# Exploring a nanobody against ribosomal protein bS16

The target is small ribosomal subunit protein bS16 from the Parcubacteria group.

Target sequence: MLTIRLQRVGRANDPNFRVVVVESKRAPRSGSFIEVLGSYNPRGKRTIQLKENRIRHWISHGAQTSATVHNLLVDAKIIEGKKRPV

Starting nanobody, with both chains numbered sequentially rather than by an antibody scheme: QVQLVESGGGLAKPGGSLRLSCVATGTISMIIGMGWYRQAPGKDRELVAEIFLLGITNYADSVKGRFTISRDDAKNAVYLQMSDLKSEDTAVYYCNIVQLNRDGAELGIVDYWGQGTRVTVSS

Predicted complex (target, then binder):
């Protein structure tokens, strides 16, 4: 089963985040992911990027989303739905 | 439109403690980051602490071990527990949130800032 979730990357004092699709029940730190679907850099340029068509592709093929990713995608207007408790 | 209301500032003695609170109201979207900045007279505004998704925190070196940031997503609130206060902590403290914003086809980030709460540390 495929899951879309956040992955924390970068140095301890310079955290960055990726949105990744992985085979389910793998730990995020395992480094085993299929594709990077987005990124968020809270420092430096303070940028967010989401690959909307790639995200929709994986969801249409049955990928599940973590609650945080689900809520992010709803607020980014990439998917519709009610927000989930985090 | 988002409004931020800070509270908890005031007068403290060296070694004392204060707890700052900030509550966001209005049209709230995904809050990807929340933080506290401060500005002493005649100086630039500087980062004090910030908290991101997944509970990841970042602190200025000058406050590490003394200040703790936390967030309450149910209340759209961010808190700064300040301990072991020093005179150099005297400043106006500003709450900041970073919110996801979509304007047509563009996905981006919008900052909102509070009006500030004064913290004074003196003997």
């Amino acid at each position: 089963m495929l899951t879309i979730r956040l992955q924390r990357v970068g140095r301890a004092n310079d955290p960055n985040f990726r949105v990744v699709v992985v085979e389910s029940k793998r730990a995020p730190r395992s480094g085993s992911f299929i594709e990077v679907l987005g990124s968020y850099n809270p420092r430096g340029k303070r940028t967010i990027q989401l690959k909307e068509n790639r995200i929709r592709h994986w969801i249409s093929h049955g990928a599940q989303t973590s609650a945080t990713v689900h809520n992010l995608l709803v607020d980014a207007k990439i998917i519709e739905g009610k927000k989930r408790p985090v | 439109q988002v409004q931020l209301v800070e509270s908890g500032g005031g007068l403290a003695k060296p070694g004392g403690s204060l707890r700052l609170s900030c509550v966001a109201t209005g049209t709230i979207s995904m809050i990807i980051g929340m933080g506290w900045y401060r500005q002493a007279p005649g100086k630039d505004r500087e980062l004090v602490a910030e908290i991101f998704l997944l509970g990841i925190t970042n602190y200025a070196d000058s406050v590490k071990g003394r200040f703790t940031i936390s967030r309450d997503d149910a209340k759209n609130a961010v808190y700064l527990q300040m301990s072991d206060l020093k005179s150099e902590d005297t400043a106006v403290y500003y709450c900041n949130i970073v919110q996801l914003n979509r304007d047509g086809a563009e996905l981006g980030i919008v900052d909102y800032w509070g009006q500030g709460t004064r913290v004074t540390v003196s003997s």

Every structure and every change in binding described here comes from computation, not from measurement.

## Trial 1: S29D and L53R

What happens when the binder takes on charges, with S29D in CDR1 and L53R in CDR2? It becomes a poorer predicted binder, and the starting design remains the current lead.

Binder S29 only grazes target D75 and K83, while binder L53 rests against target L6. The variant cannot be placed reliably, so its contacts are unknown. Arginine may be ill suited to a hydrophobic neighbour, but either substitution could be responsible.

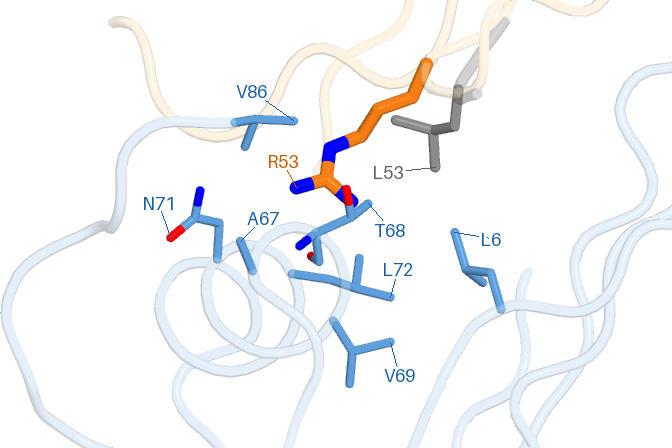
L53R, overlaid on the earlier design's pose, with the old side chain in gray, the new one in orange and target residues including L6, T68, N71 and L72 in blue. These views use one predicted model apiece and draw its polar contacts as dashes; only those that persist from model to model count as bonds in the text.

## Trial 2: S29Y and L53T

How do uncharged substitutions, S29Y and L53T, fare at the same positions? This pair also gives a poorer predicted binder and is dropped.

Again no dependable pose emerges. Threonine offers target L6 less hydrophobic surface than leucine does, and tyrosine adds bulk at the interface's edge, but their effects cannot be separated.

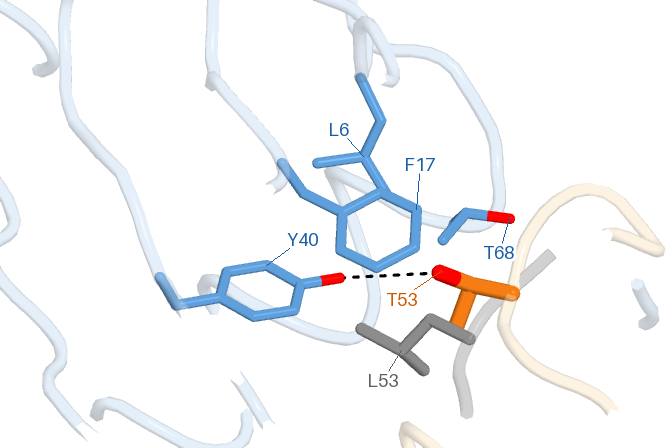
L53T, shown with target L6, F17, Y40 and T68.

## Trial 3: V98A

What comes of shrinking a CDR3 side chain with V98A? The result is a better predicted binder, which becomes the current lead.

Valine makes only glancing contact with target Y40 and R46, whereas alanine sits against R46. Binder N96 also gains a hydrogen bond to that arginine, although binder R102 loses contact with target K77. The smaller side chain probably gives R46 room to settle against the binder.

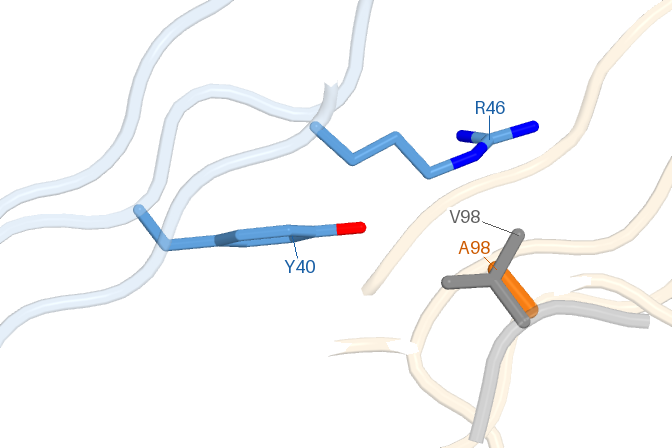
V98A beside target Y40 and R46.

## Trial 4: N58E

Does an acidic side chain in CDR2, N58E, make a difference? The variant is about as good a predicted binder as the current lead, so asparagine stays.

Binder N58 brushes target N13 and R43, while glutamate lies against target N13 and P15. No salt bridge to R43 appears, a reminder that opposite charges in the same neighbourhood need not pair.

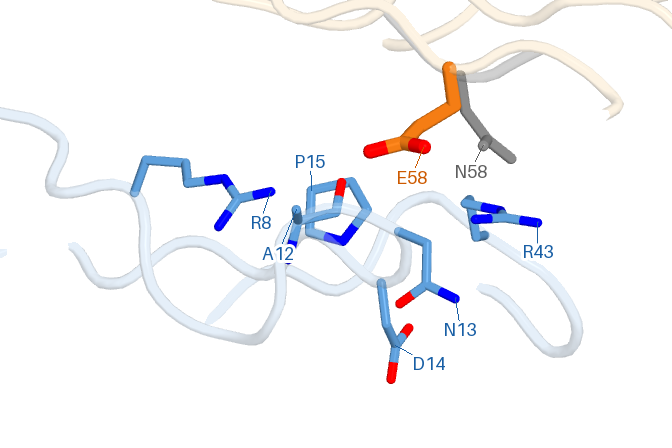
N58E among target residues including R8, N13, P15 and R43.

## Trial 5: I109F and D111Y

How does CDR3 respond to aromatic rings at I109F and D111Y? They make a poorer predicted binder, and neither is kept.

In the current lead, binder I109 nestles among target Y40, R46, T47 and I48, and binder D111 forms a salt bridge with R46. The variant's placement is uncertain. Tyrosine cannot supply the negative charge, and phenylalanine may crowd its site, so both are plausible causes.

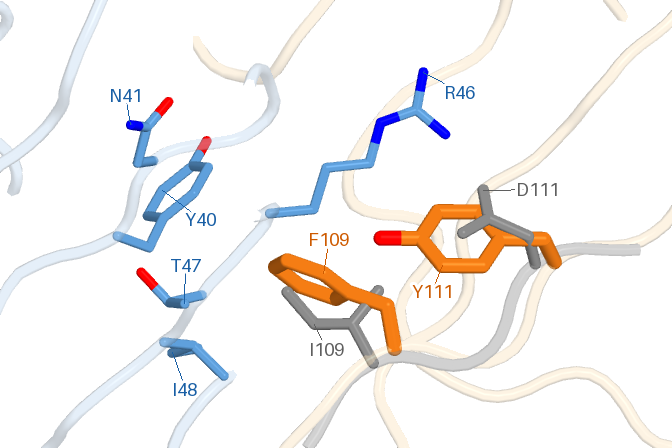
I109F and D111Y with target Y40, N41, R46, T47 and I48.

## Trial 6: N58L and I109V

What if N58L in CDR2 is combined with I109V in CDR3? Together they yield a better predicted binder, and both are carried forward.

Leucine packs against target N13, P15 and R43, where asparagine made little contact. Valine keeps target R46 and I48 but gives up Y40 and T47. Elsewhere, binder M30, F52 and L53 pick up target T68, R43 and F17, respectively. Leucine may suit the proline ring and the arginine's carbon chain, though neither substitution is tested alone.

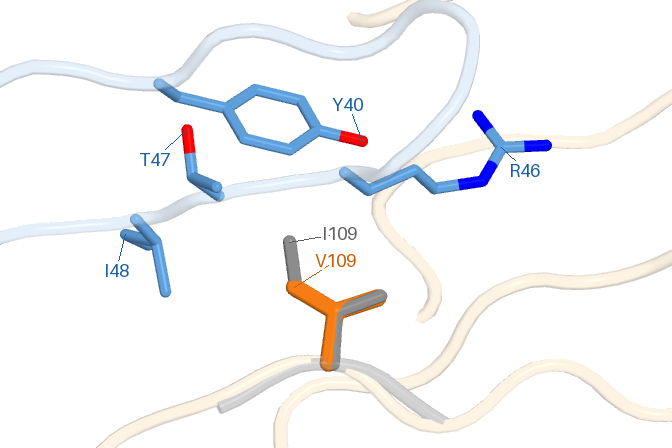
I109V next to target Y40, R46, T47 and I48.

## Trial 7: L100I

Does moving a side-chain branch with L100I in CDR3 matter? The variant is a comparable predicted binder, and the current lead keeps leucine.

Both isomers touch target L72, D75 and A76, but isoleucine loses I48. Binder R102 regains target K77 as binder L53 loses target F17. This spot on the target helix seems to accept either aliphatic shape.

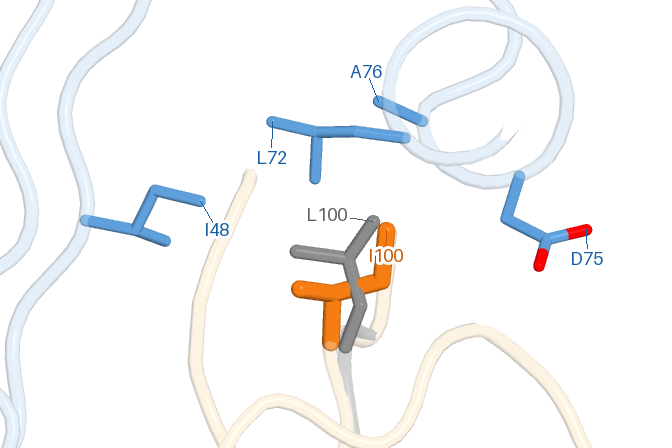
L100I with target I48, L72, D75 and A76.

## Trial 8: I32F

What does an aromatic ring do in CDR1, through I32F? It produces a far better predicted binder, which takes over as the current lead.

Isoleucine packs against target Y40 and makes a backbone hydrogen bond to it. Phenylalanine loses that bond but reaches beyond Y40 to target I48 and L72. The ring appears to fill a hydrophobic space between the target's strands and helix.

Binder V109 also recovers target Y40, and binder D111 packs against target R46. The gain comes despite the loss of binder M30's contact with target T68, and of both binder E50's salt bridge and F52's contact with target R43.

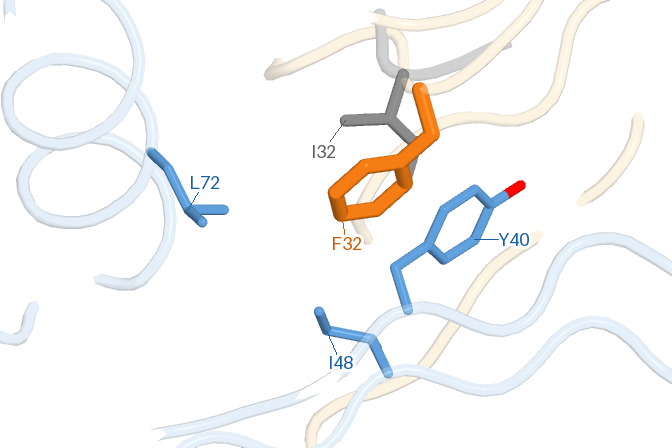
I32F among target Y40, I48 and L72.

## Trial 9: M30F

How does another CDR1 phenylalanine, M30F, fare? This is a better predicted binder, and the substitution joins the current lead.

Methionine lies along target N71, L72 and D75, with a backbone hydrogen bond to D75. Phenylalanine preserves all of this and adds target T68. Binder L58 and V109 also regain target P15 and T47, respectively. A broad, rigid ring probably covers this helix face more fully than a flexible chain.

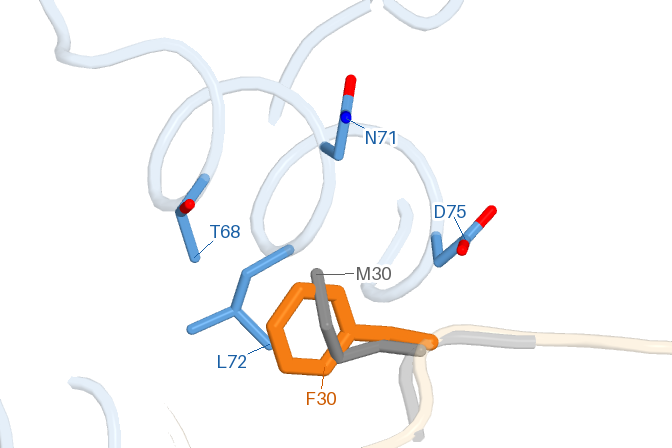
M30F alongside target T68, N71, L72 and D75.

## Trial 10: A98W

What follows when A98W places a large ring system in CDR3? The design is a poorer predicted binder, so alanine is retained.

Like alanine, tryptophan contacts target R46, and it adds a hydrogen bond to target Y40. These contacts do not explain the decline. Since alanine outperforms both valine and tryptophan, limited space is a reasonable inference.

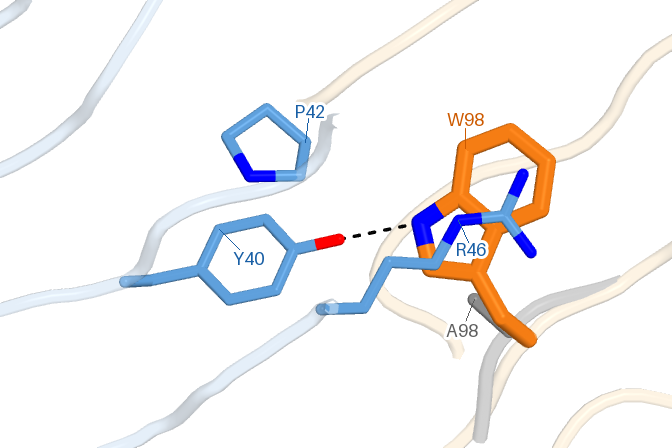
A98W near target Y40, P42 and R46.

## Trial 11: F52D and L107F

What is the effect of removing a ring from CDR2 with F52D while adding one to CDR3 with L107F? A poorer predicted binder results, and the current lead stands.

Binder F52 covers target P15, F17 and P42. Aspartate keeps F17 and forms a salt bridge with target R8, but leaves the prolines. Binder I56 also loses target P15 and F17, and binder E50 loses its salt bridge to target R46. At binder position 107, phenylalanine adds target I78 to the existing L50 and A76. Lost hydrophobic packing around CDR2 may outweigh the gains, although L107F could share the blame.

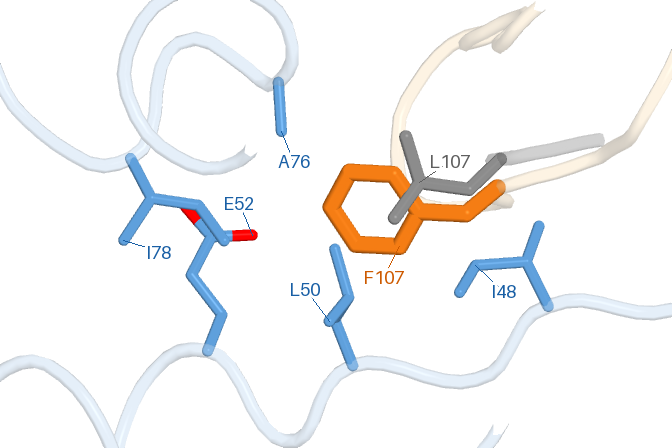
L107F with target I48, L50, E52, A76 and I78.

## Trial 12: F30N and R102D

How does the binder take a polar F30N in CDR1 and a charge reversal, R102D, in CDR3? It is a far poorer predicted binder, and both substitutions are discarded.

In the current lead, F30 covers the target helix from T68 to D75. Binder R102 forms a salt bridge with target E52 and a hydrogen bond to the backbone of target A76. The variant has no trustworthy pose. Asparagine presumably sacrifices packing and aspartate may repel E52, but their shares of the loss are unknown.

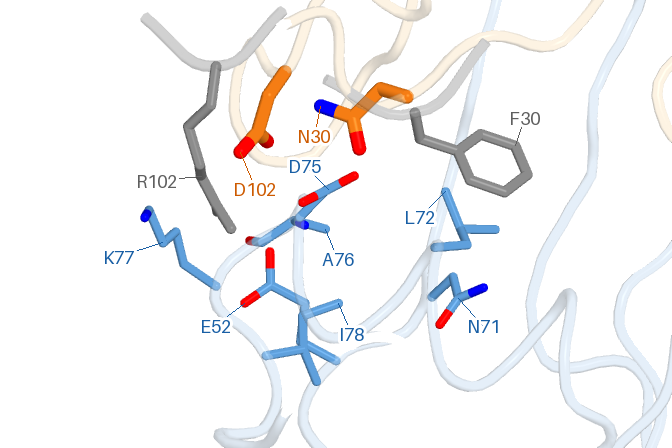
F30N and R102D, overlaid on the earlier design's pose, with target residues including E52, N71, L72, D75 and A76.

## Trial 13: L54F

Does enlarging a CDR2 hydrophobic residue with L54F change anything? The variant is neither a better nor a poorer predicted binder, and leucine remains.

Leucine touches target L6, R8 and F17, while phenylalanine keeps only L6 and F17. Binder L100 gains target L72, but binder L53 loses target L6 and binder V109 loses target T47. The extra bulk seems merely to redistribute the packing.

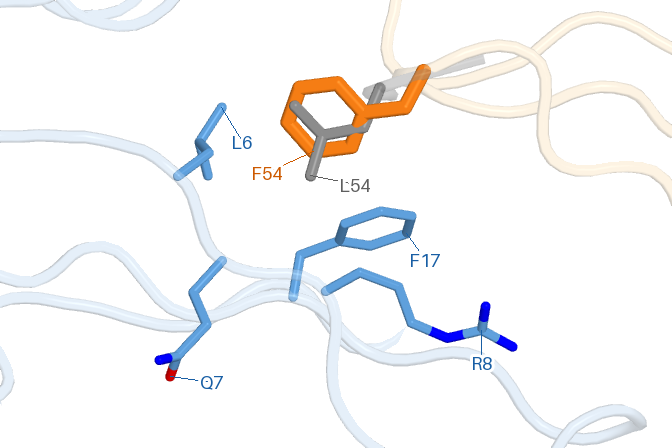
L54F beside target L6, Q7, R8 and F17.

## Trial 14: F32W

What happens when F32W enlarges a CDR1 ring? The substitution makes a poorer predicted binder and is not adopted.

Tryptophan meets the same target residues as phenylalanine: Y40, I48 and L72. However, binder E50 loses its salt bridge with target R46, and binder V109 parts from target T47. The larger ring may disturb its surroundings without finding new partners.

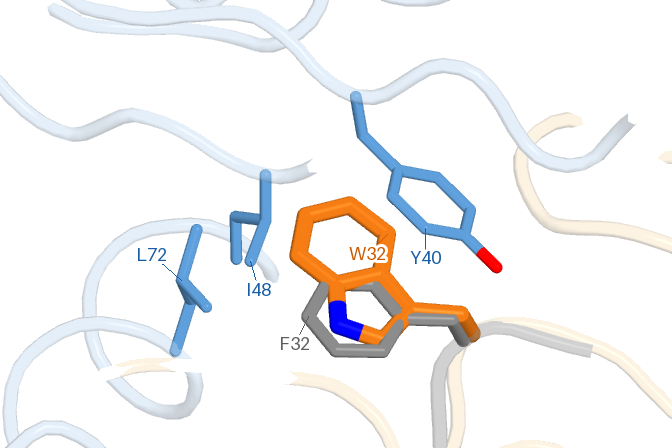
F32W among target Y40, I48 and L72.

## Trial 15: S29A

What does removing a CDR1 hydroxyl with S29A do? It leaves an essentially equivalent predicted binder, so the current lead keeps serine.

Both side chains only skim target D75, suggesting that the hydroxyl contributes little at this peripheral position.

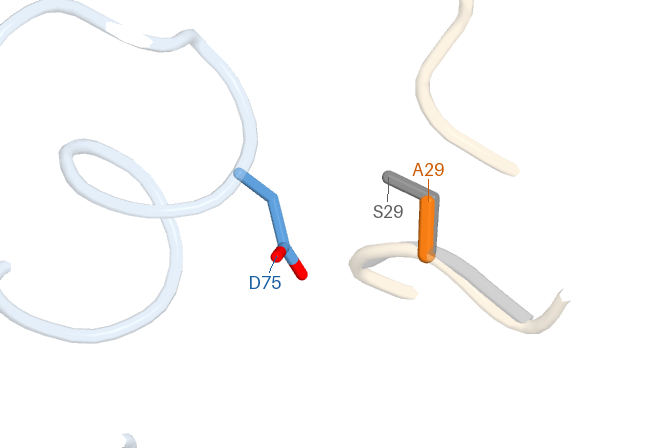
S29A near target D75.

## Trial 16: F32L and L100Q

How do F32L in CDR1 and L100Q in CDR3 work together? They give a far poorer predicted binder and are set aside.

The binder shifts on the target. Its L32 contacts target Y40, R46, T47 and I48, with a backbone hydrogen bond to Y40, but does not reach L72 as phenylalanine did. Binder residue 100 leaves target D75 and A76 for T47 and I48, hydrogen bonding to the I48 backbone. Binder F30 trades target T68, N71 and L72 for L50 and A76. The new contacts apparently cannot replace the original hold on the helix, and either substitution might drive the move.

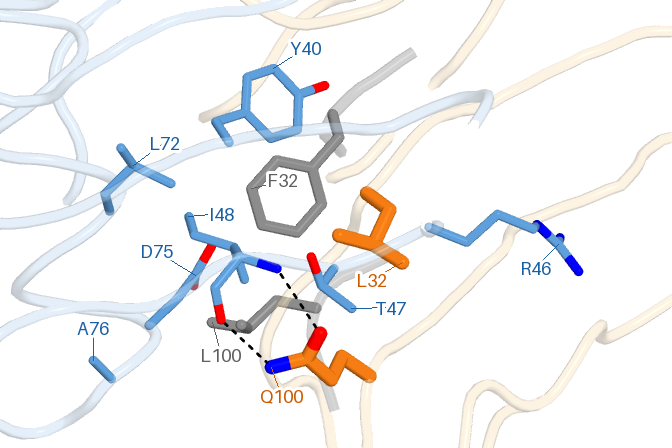
F32L and L100Q with target residues including Y40, I48, L72, D75 and A76.

## Trial 17: L100K

What about a positive charge in CDR3, with L100K alone? This too is a far poorer predicted binder, and leucine is kept.

Leucine rests on target D75 and A76. Lysine forms no salt bridge with D75 and only grazes target I48. The pose moves, and binder F30 loses target T68, N71 and its backbone hydrogen bond to D75, touching target I48 instead. With isoleucine tolerated and the glutamine variant also displaced, a nonpolar residue here seems to help keep the binder aligned.

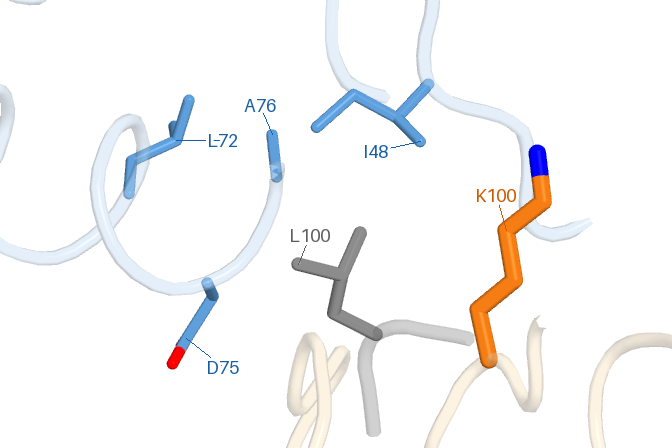
L100K with target I48, L72, D75 and A76.

## Trial 18: D111E

Does lengthening a CDR3 acid through D111E have an effect? The variant is a similar predicted binder, and the current lead is unchanged.

Either acid packs against target R46 and forms a salt bridge with it, although binder N96 loses its hydrogen bond to R46 in the variant. The charge may matter more than the exact length.

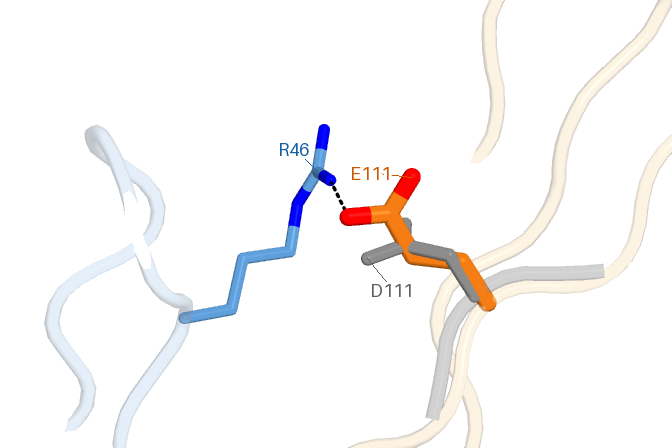
D111E beside target R46.

## The design with M30F, I32F, N58L, V98A and I109V

The best design overall is the one reached in trial 9. It is a far better predicted binder than the start, with a confidently modelled interface.

Final sequence: QVQLVESGGGLAKPGGSLRLSCVATGTISFIFGMGWYRQAPGKDRELVAEIFLLGITLYADSVKGRFTISRDDAKNAVYLQMSDLKSEDTAVYYCNIAQLNRDGAELGVVDYWGQGTRVTVSS

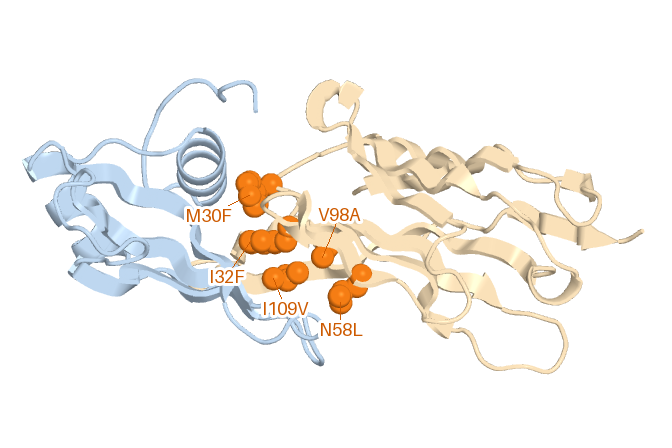
The whole final complex, with the target in pale blue, the binder in pale orange and the side chains that differ from the start as orange spheres.

## What this target wants from a binder

The predictions favor phenylalanine at binder position 32, spanning target Y40, I48 and L72, and at position 30, covering the target helix from T68 to D75. Binder position 100 does well with leucine or isoleucine against that same helix. Around target R46, the favored arrangement is a small binder residue at 98, a compact aliphatic one at 109 and either acid at 111, supported by polar contacts from binder E50 and N96.

In CDR2, the best model uses hydrophobic residues at 52, 53, 54, 56 and 58 to cover the surface around target L6, P15, F17 and P42. In CDR3, it pairs binder R102 with target E52 and sets binder L107 against target L50 and A76. These preferences are less certain, because they rest mostly on contacts and paired substitutions.

The predictions argue against tryptophan at binder positions 32 and 98 and against lysine at 100. More tentatively, they disfavor polar or charged replacements at 30, 52 and 53, glutamine at 100, and giving up the positive charge at 102 or the negative charge at 111. Across these trials they reward nonpolar side chains sized to their sites, while a new hydrogen bond or salt bridge is no guarantee of a better predicted binder.